The target is an anti-sigma factor antagonist from Planctomycetota.

Target sequence: MKIETQQVGTVEVFKPIGTLVEDDATTFAQKLKRRLSSSSARVVLDLHEVPYVDSTAIEALLDAAEQMEQRTSRLRLVSVAPTVREVLELTGLSKRMQFFEQVQDAVRSFL

Starting nanobody, numbered sequentially along the chain: DVQLVESGGGLVQPGGSLRLSCAASESSFSGSSMAWYRQGPGEQRELVAVIFGSGVTNYADSVKGRFTISRDNAKNMVYLLMSNLRPEDTAVYYCNRFLDGPWGQGTQVTVSS

A model of the two together, with the target as the first chain:
């Protein structure tokens, strides 16, 4: 699985590419946890190239939501596919995250 | 093939409690994320609670504080303890692997005075 990263000022844009299932979901979970390990981390998760997620990926996002809430913050998600959005709504994650259509808007939300 | 058998449903008064059980085959249970769903009359099936292989749990807002999902890995069982039941909890309850496909017959829970 490919994960593209881009630094935009103090914000890191984290862009996994492909379906987040099985081993790819585990790799995604490990890398996301690592990027959020700093309490000052500013992360945008660009899901434009992610058509589907499994339970491991969802567990990682639940972990991230809880971690960000303890910092009085929320994870920023960009371009979430309808099928993925539906699962996020099923799990209640949609209320615990911020959604954007463009990376630029998500980056600005930290200002 | 995973075979899941739900049981424990019934008729209960508002404010009452029930414990639902889900018996899974041993071949698919260990390490799996398991979930309870429900479907009321004319409604779409909705997620009620999930217990991940790690033991982490998550609940729908409508049931938080009233329902508890748990698992017994030695018996390949998943449970849903439902407390302070309300008429809107009336539904057929289904157990399955989280985000997985085919559904069993479910168990009917009816909350009515």
């Amino acid at each position: 699985m490919k994960i593209e990263t881009q630094q935009v000022g103090t914000v890191e844009v984290f862009k996994p590419i492909g379906t987040l299932v099985e081993d790819d979901a585990t790799t995604f979970a490990q890398k996301l946890k690592r990027r959020l390990s700093s309490s000052s981390a500013r992360v945008v998760l660009d899901l434009h190239e992610v058509p589907y997620v499994d339970s491991t990926a969802i567990e990682a996002l639940l972990d991230a939501a809880e971690q960000m809430e303890q910092r009085t913050s929320r994870l920023r998600l960009v371009s979430v596919a309808p099928t993925v959005r539906e699962v996020l709504e099923l799990t209640g994650l949609s209320k615990r995250m911020q959604f954007f259509e463009q990376v630029q808007d998500a980056v600005r939300s930290f200002l | 093939d995973v075979q899941l058998v739900e049981s424990g449903g019934g008729l209960v008064q508002p404010g009452g409690s029930l414990r639902l059980s889900c018996a899974a085959s041993e071949s698919s249970f260990s390490g799996s994320s398991m979930a309870w769903y429900r479907q009321g009359p004319g409604e779409q099936r909705e997620l009620v609670a999930v217990i991940f292989g790690s033991g982490v749990t998550n609940y729908a807002d409508s049931v938080k504080g009233r329902f508890t999902i748990s698992r017994d890995n030695a018996k390949n069982m998943v449970y849903l303890l439902m407390s302070n039941l309300r008429p809107e909890d009336t539904a057929v309850y289904y157990c399955n692997r989280f985000l997985d496909g085919p559904w069993g017959q479910g168990t009917q829970v009816t909350v009515s005075s």

All structures and binding outcomes described here are computed predictions, not measurements.

## Mutant 1: position 33

The edit S to A at position 33, in CDR1, is predicted to boost binding. S33 only grazes target S55, whereas A33 makes a backbone hydrogen bond to target E59. The pose shifts: binder F52 exchanges target S55 for T91 and L93, V50 replaces L47 against target T91, and binder S54 loses its hydrogen bond to E59. The benefit may come from this wider repacking. The mutant becomes the parent sequence.

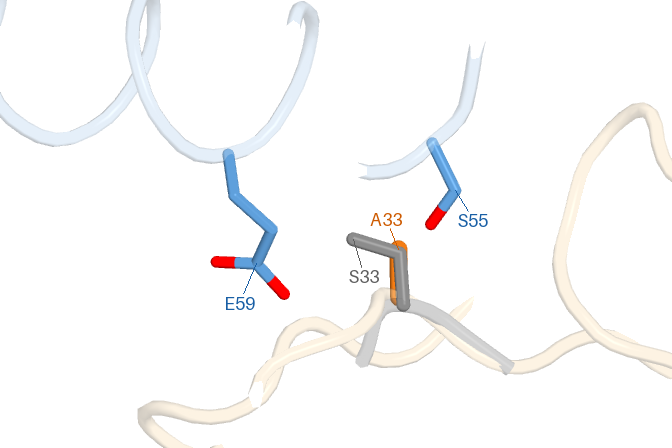
S to A at position 33 near target S55 and E59, with the old side chain in gray (overlaid on the new pose), the new in orange and the target residues in blue. Dashes in these pictures mark polar contacts in a single prediction; some don't hold up in repeat predictions, and the text doesn't count them.

## Mutant 2: position 31

With G to P at position 31, also in CDR1, the mutant is inferior by the score. Both residues merely brush target E59. Binder F98 gains contact with target S55, but F52 loses target L93, so the rigid proline may disturb packing beyond its own site.

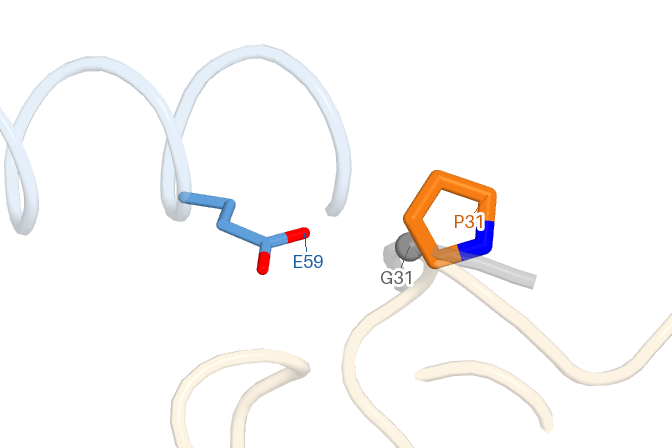
G to P at position 31, with target E59.

## Mutant 3: position 56

In CDR2, V to A at position 56 is predicted to diminish binding. Valine rests against target L62, which alanine hardly reaches. Binder V50 and F52 also lose target T91 and L93, respectively, suggesting that valine helps hold a hydrophobic cluster together.

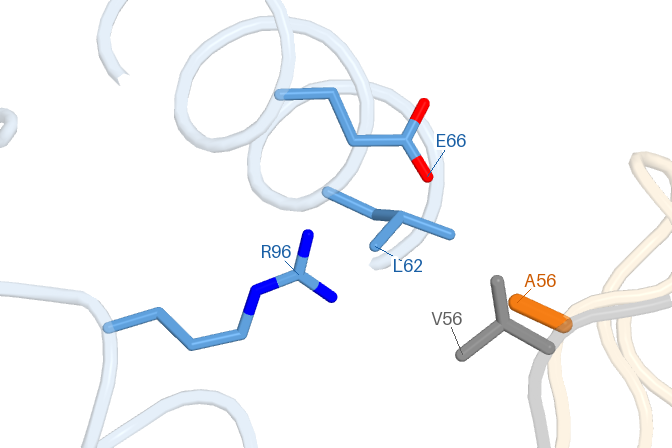
V to A at position 56, with target L62, E66 and R96.

## Mutant 4: position 99

Changing L to H at position 99, in CDR3, gives a mutant far inferior by the score. L99 lies against target V53, D54 and V87, while the histidine mutant yields no reliable model of the complex. A polar ring is probably a poor substitute for leucine beside two valines.

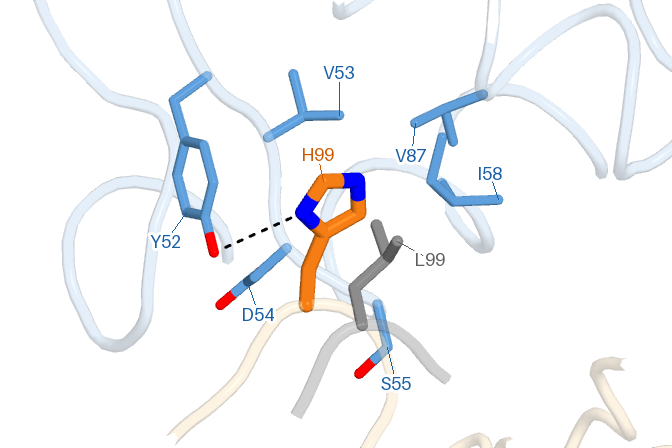
L to H at position 99, with target Y52, V53, D54, S55, I58 and V87.

## Mutant 5: position 33

The edit A to V at position 33 is predicted to boost binding greatly. Where alanine offers a backbone hydrogen bond to target E59, valine fits against target S55, I58 and E59, and binder R97 gains a hydrogen bond to target T56. The two added methyl groups appear to fill space left open against the helix. This mutant is the new parent sequence.

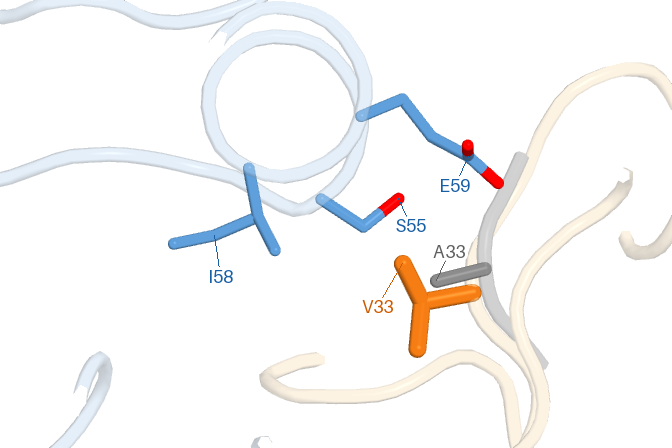
A to V at position 33, with target S55, I58 and E59.

## Mutant 6: position 99

For L to Y at position 99, the result is far inferior by the score. Tyrosine keeps leucine's contact with target V87 but not with D54. Binder F98 picks up target I58, while R97 loses its bond to target T56. Taken with histidine, this suggests that the site prefers an aliphatic side chain to a polar ring.

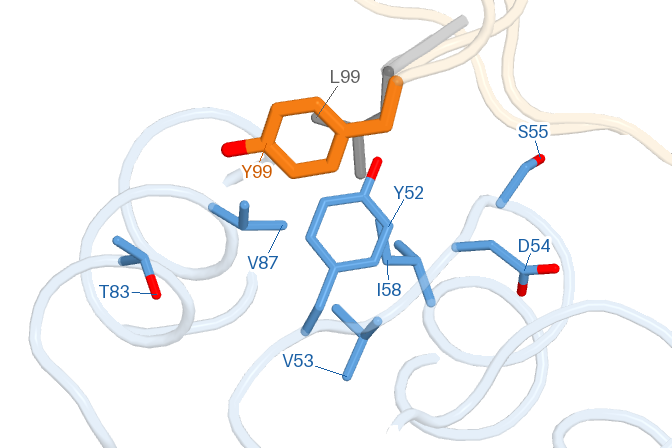
L to Y at position 99, with target Y52, V53, D54, S55, I58, T83 and V87.

## Mutant 7: position 58

The CDR2 edit N to I at position 58 is predicted to diminish binding sharply. Binder N58 hydrogen bonds to the backbone of target L90 and lies against T91 and G92. The mutant cannot be placed with confidence, plausibly because an isoleucine side chain cannot form that bond.

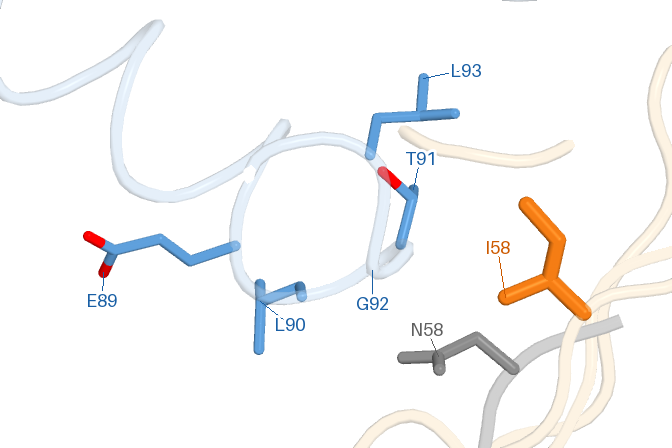
N to I at position 58, with target E89, L90, T91, G92 and L93.

## Mutant 8: position 58

With N to D at position 58, the mutant is far inferior by the score, and its pose is uncertain. Aspartate has nearly the shape of asparagine but carries a negative charge and no side-chain hydrogen bond donor. The parent's bond to target L90 therefore probably depends on the amide donating to a backbone carbonyl.

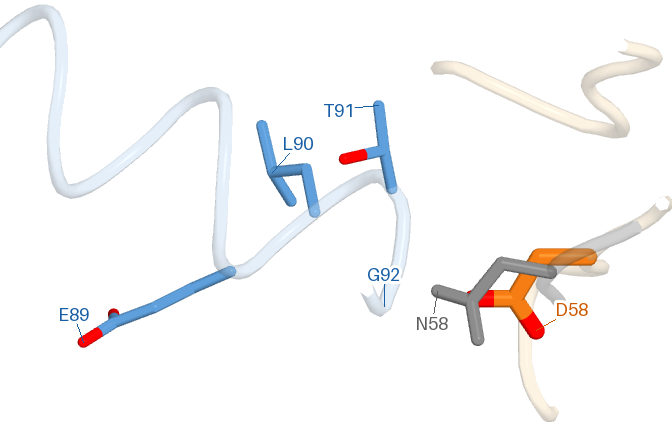
N to D at position 58, with target E89, L90, T91 and G92.

## Mutant 9: position 31

The edit G to N at position 31 leaves predicted binding about the same. Asparagine, like glycine, only skims target E59, and a new backbone hydrogen bond from binder V33 to E59 brings no evident benefit. This peripheral site seems to tolerate a side chain, though not proline's constraint. The parent sequence keeps glycine.

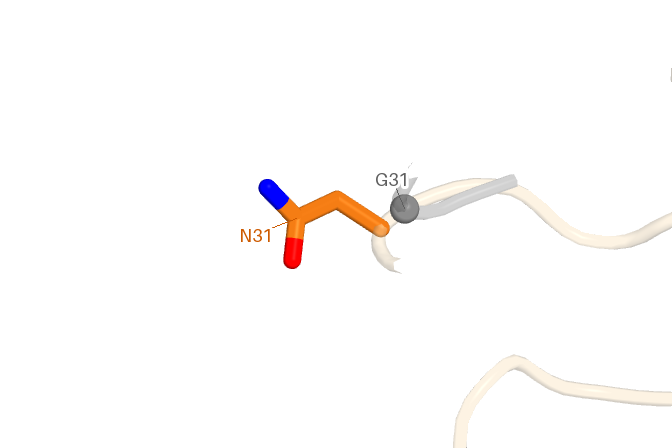
G to N at position 31, with no target residue near enough to be drawn.

## Mutant 10: position 33

Replacing V with Y at position 33 is predicted to diminish binding severely. Valine nestles against target S55, I58 and E59, but no dependable pose emerges with tyrosine. The space that favors valine over alanine and serine is probably too small for an aromatic ring.

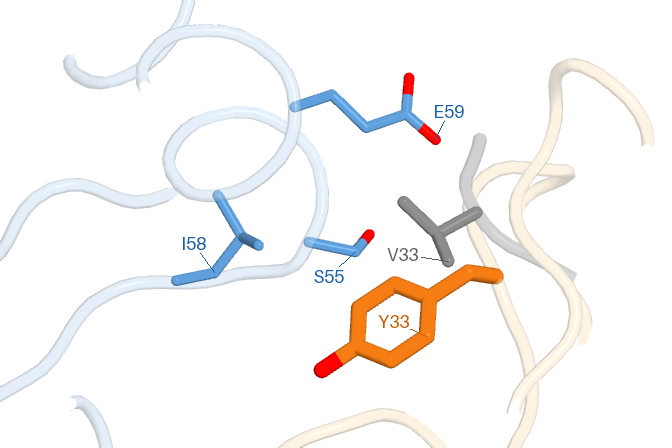
V to Y at position 33, with target S55, I58 and E59.

## Mutant 11: position 56

The mutant carrying V to F at position 56 is inferior by the score. Phenylalanine retains the contact with target L62 and also reaches target R96. The contacts do not explain the decline, but a larger footprint is evidently not enough.

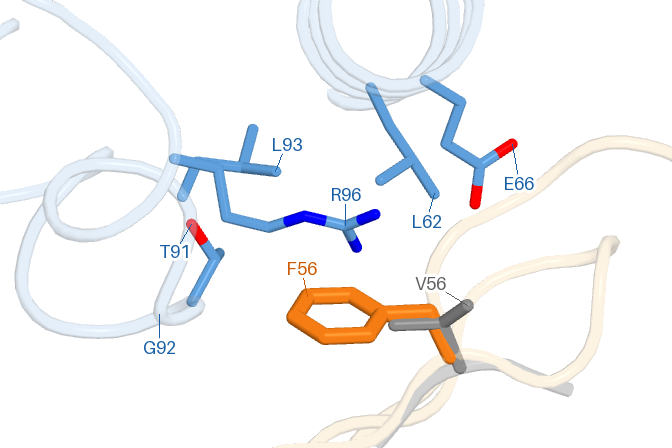
V to F at position 56, with target L62, E66, T91, G92, L93 and R96.

## Mutant 12: position 50

In CDR2, V to F at position 50 is predicted to diminish binding greatly. V50 makes only light contact with target L90 and T91, yet the larger residue leaves the complex without a trustworthy pose. The gap may be too narrow for a ring, or the ring may displace neighboring binder residues.

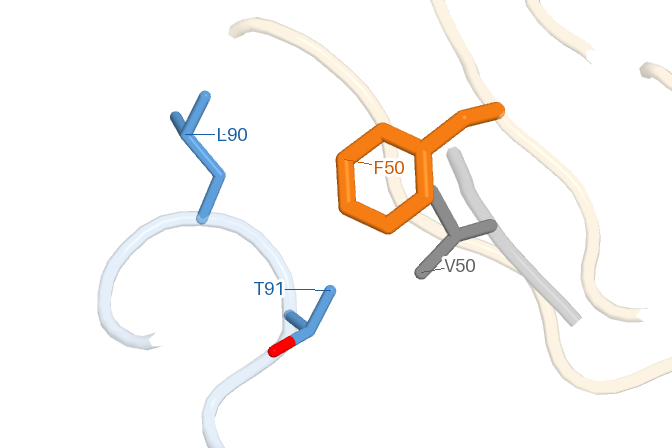
V to F at position 50, with target L90 and T91.

## Mutant 13: position 56

The edit V to M at position 56 is inferior by the score. Methionine meets target L62 just as valine does, so the contacts offer no explanation. Since alanine and phenylalanine also fall short, valine's compact, branched shape may suit this site better than hydrophobicity alone.

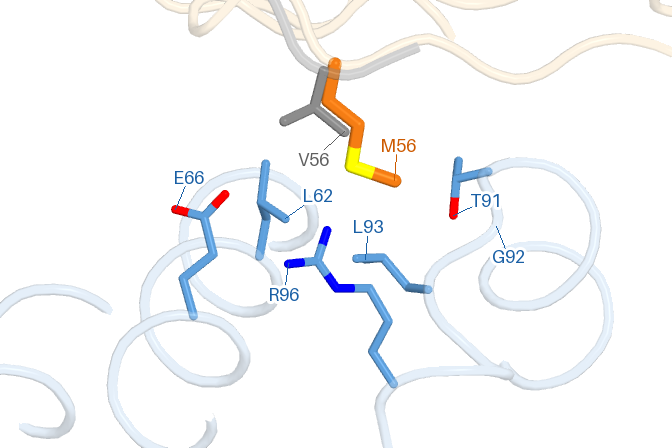
V to M at position 56, with target L62, E66, T91, G92, L93 and R96.

## Mutant 14: position 58

Changing N to T at position 58 is predicted to diminish binding steeply, and no convincing pose remains. Threonine can donate a hydrogen bond, but it is shorter than asparagine and may not reach the backbone of target L90. All three replacements point to a need for both the amide's chemistry and its geometry.

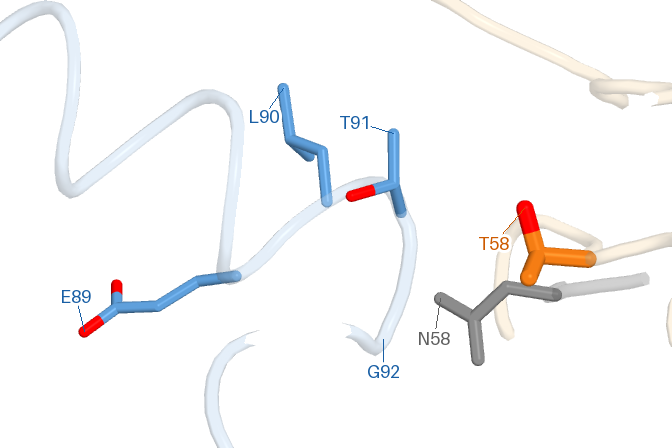
N to T at position 58, with target E89, L90, T91 and G92.

## Mutant 15: position 98

With F to Y at position 98, in CDR3, the mutant is inferior by the score. Both rings lie against target V87 and T91. The contacts are unchanged, though the added hydroxyl may be costly to bury in largely nonpolar surroundings.

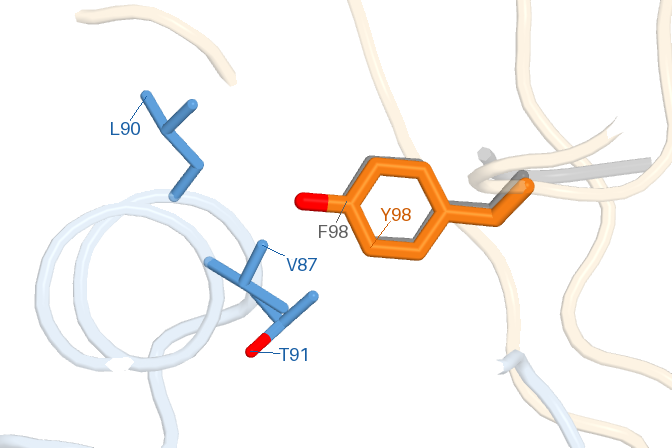
F to Y at position 98, with target V87, L90 and T91.

## Mutant 16: position 53

The CDR2 edit G to Y at position 53 is predicted to boost binding. Both residues hydrogen bond to target E59 through the backbone, and binder V33 gains a backbone bond to E59 as well. That bond also appears in mutant 9 without benefit, so the cause is unclear; tyrosine may steady a loop that glycine leaves flexible. The edit is carried into the parent sequence.

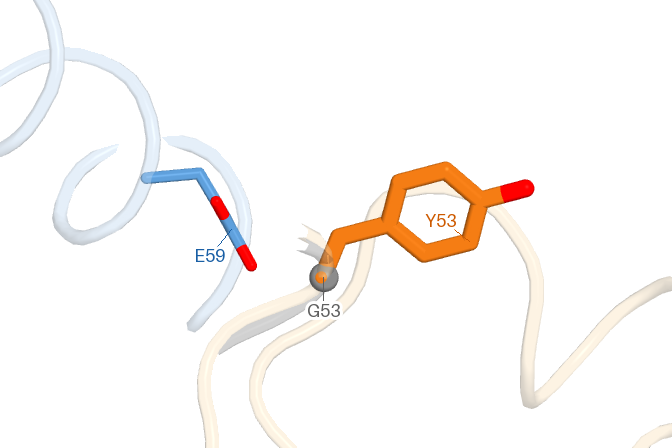
G to Y at position 53, with target E59.

## Mutant 17: position 52

For F to I at position 52, in CDR2, the outcome is far inferior by the score. Binder F52 spans target I58, E59, L62, T91 and L93, whereas the isoleucine mutant has no well-defined pose. A smaller, branched side chain probably cannot bridge these helices as the flat ring does.

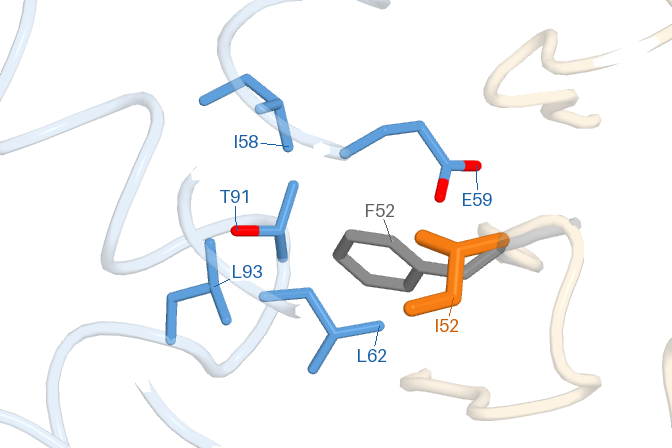
F to I at position 52, overlaid on the parent's pose, with target I58, E59, L62, T91 and L93.

## What the target wants from a binder

The best design is mutant 16, which combines S to V at position 33, reached through alanine, with G to Y at position 53. It is far superior to the starting nanobody by the score, and its interface is modelled with confidence.

Final sequence: DVQLVESGGGLVQPGGSLRLSCAASESSFSGSVMAWYRQGPGEQRELVAVIFYSGVTNYADSVKGRFTISRDNAKNMVYLLMSNLRPEDTAVYYCNRFLDGPWGQGTQVTVSS

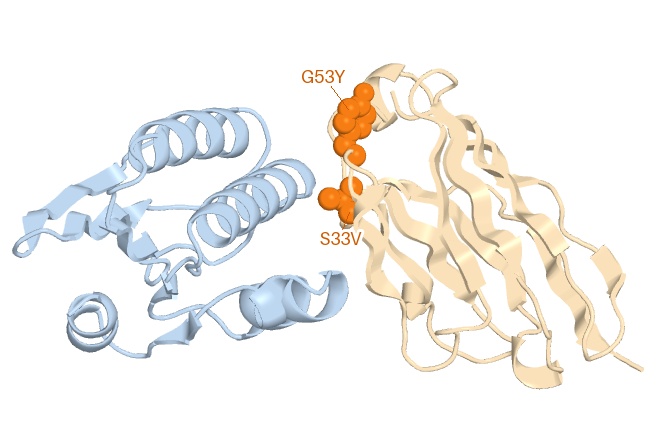
The final complex, with the target in pale blue, the binder in pale orange and the side chains that differ from the start as orange spheres.

The predictions favor closely fitted nonpolar side chains over the target's helical surface. Binder F52 supplies a broad aromatic ring across target I58, L62, T91 and L93. Valines suit binder positions 33, 50 and 56, against target I58, T91 and L62, respectively. In CDR3, F98 covers target V87 and T91, while L99 meets D54 and V87.

The favored polar contacts mostly involve a backbone. Binder N58 bonds to the main chain of target L90, and the binder's own backbone reaches target S55 and E59 from V33, E59 from Y53, and Y52 from L99. Tyrosine is preferred to glycine at binder position 53, for uncertain reasons.

On the binder, the predictions argue against replacing F52 or N58, placing aromatic rings at 33, 50 or 99, shrinking or enlarging V56, adding a hydroxyl to F98, and putting proline at 31.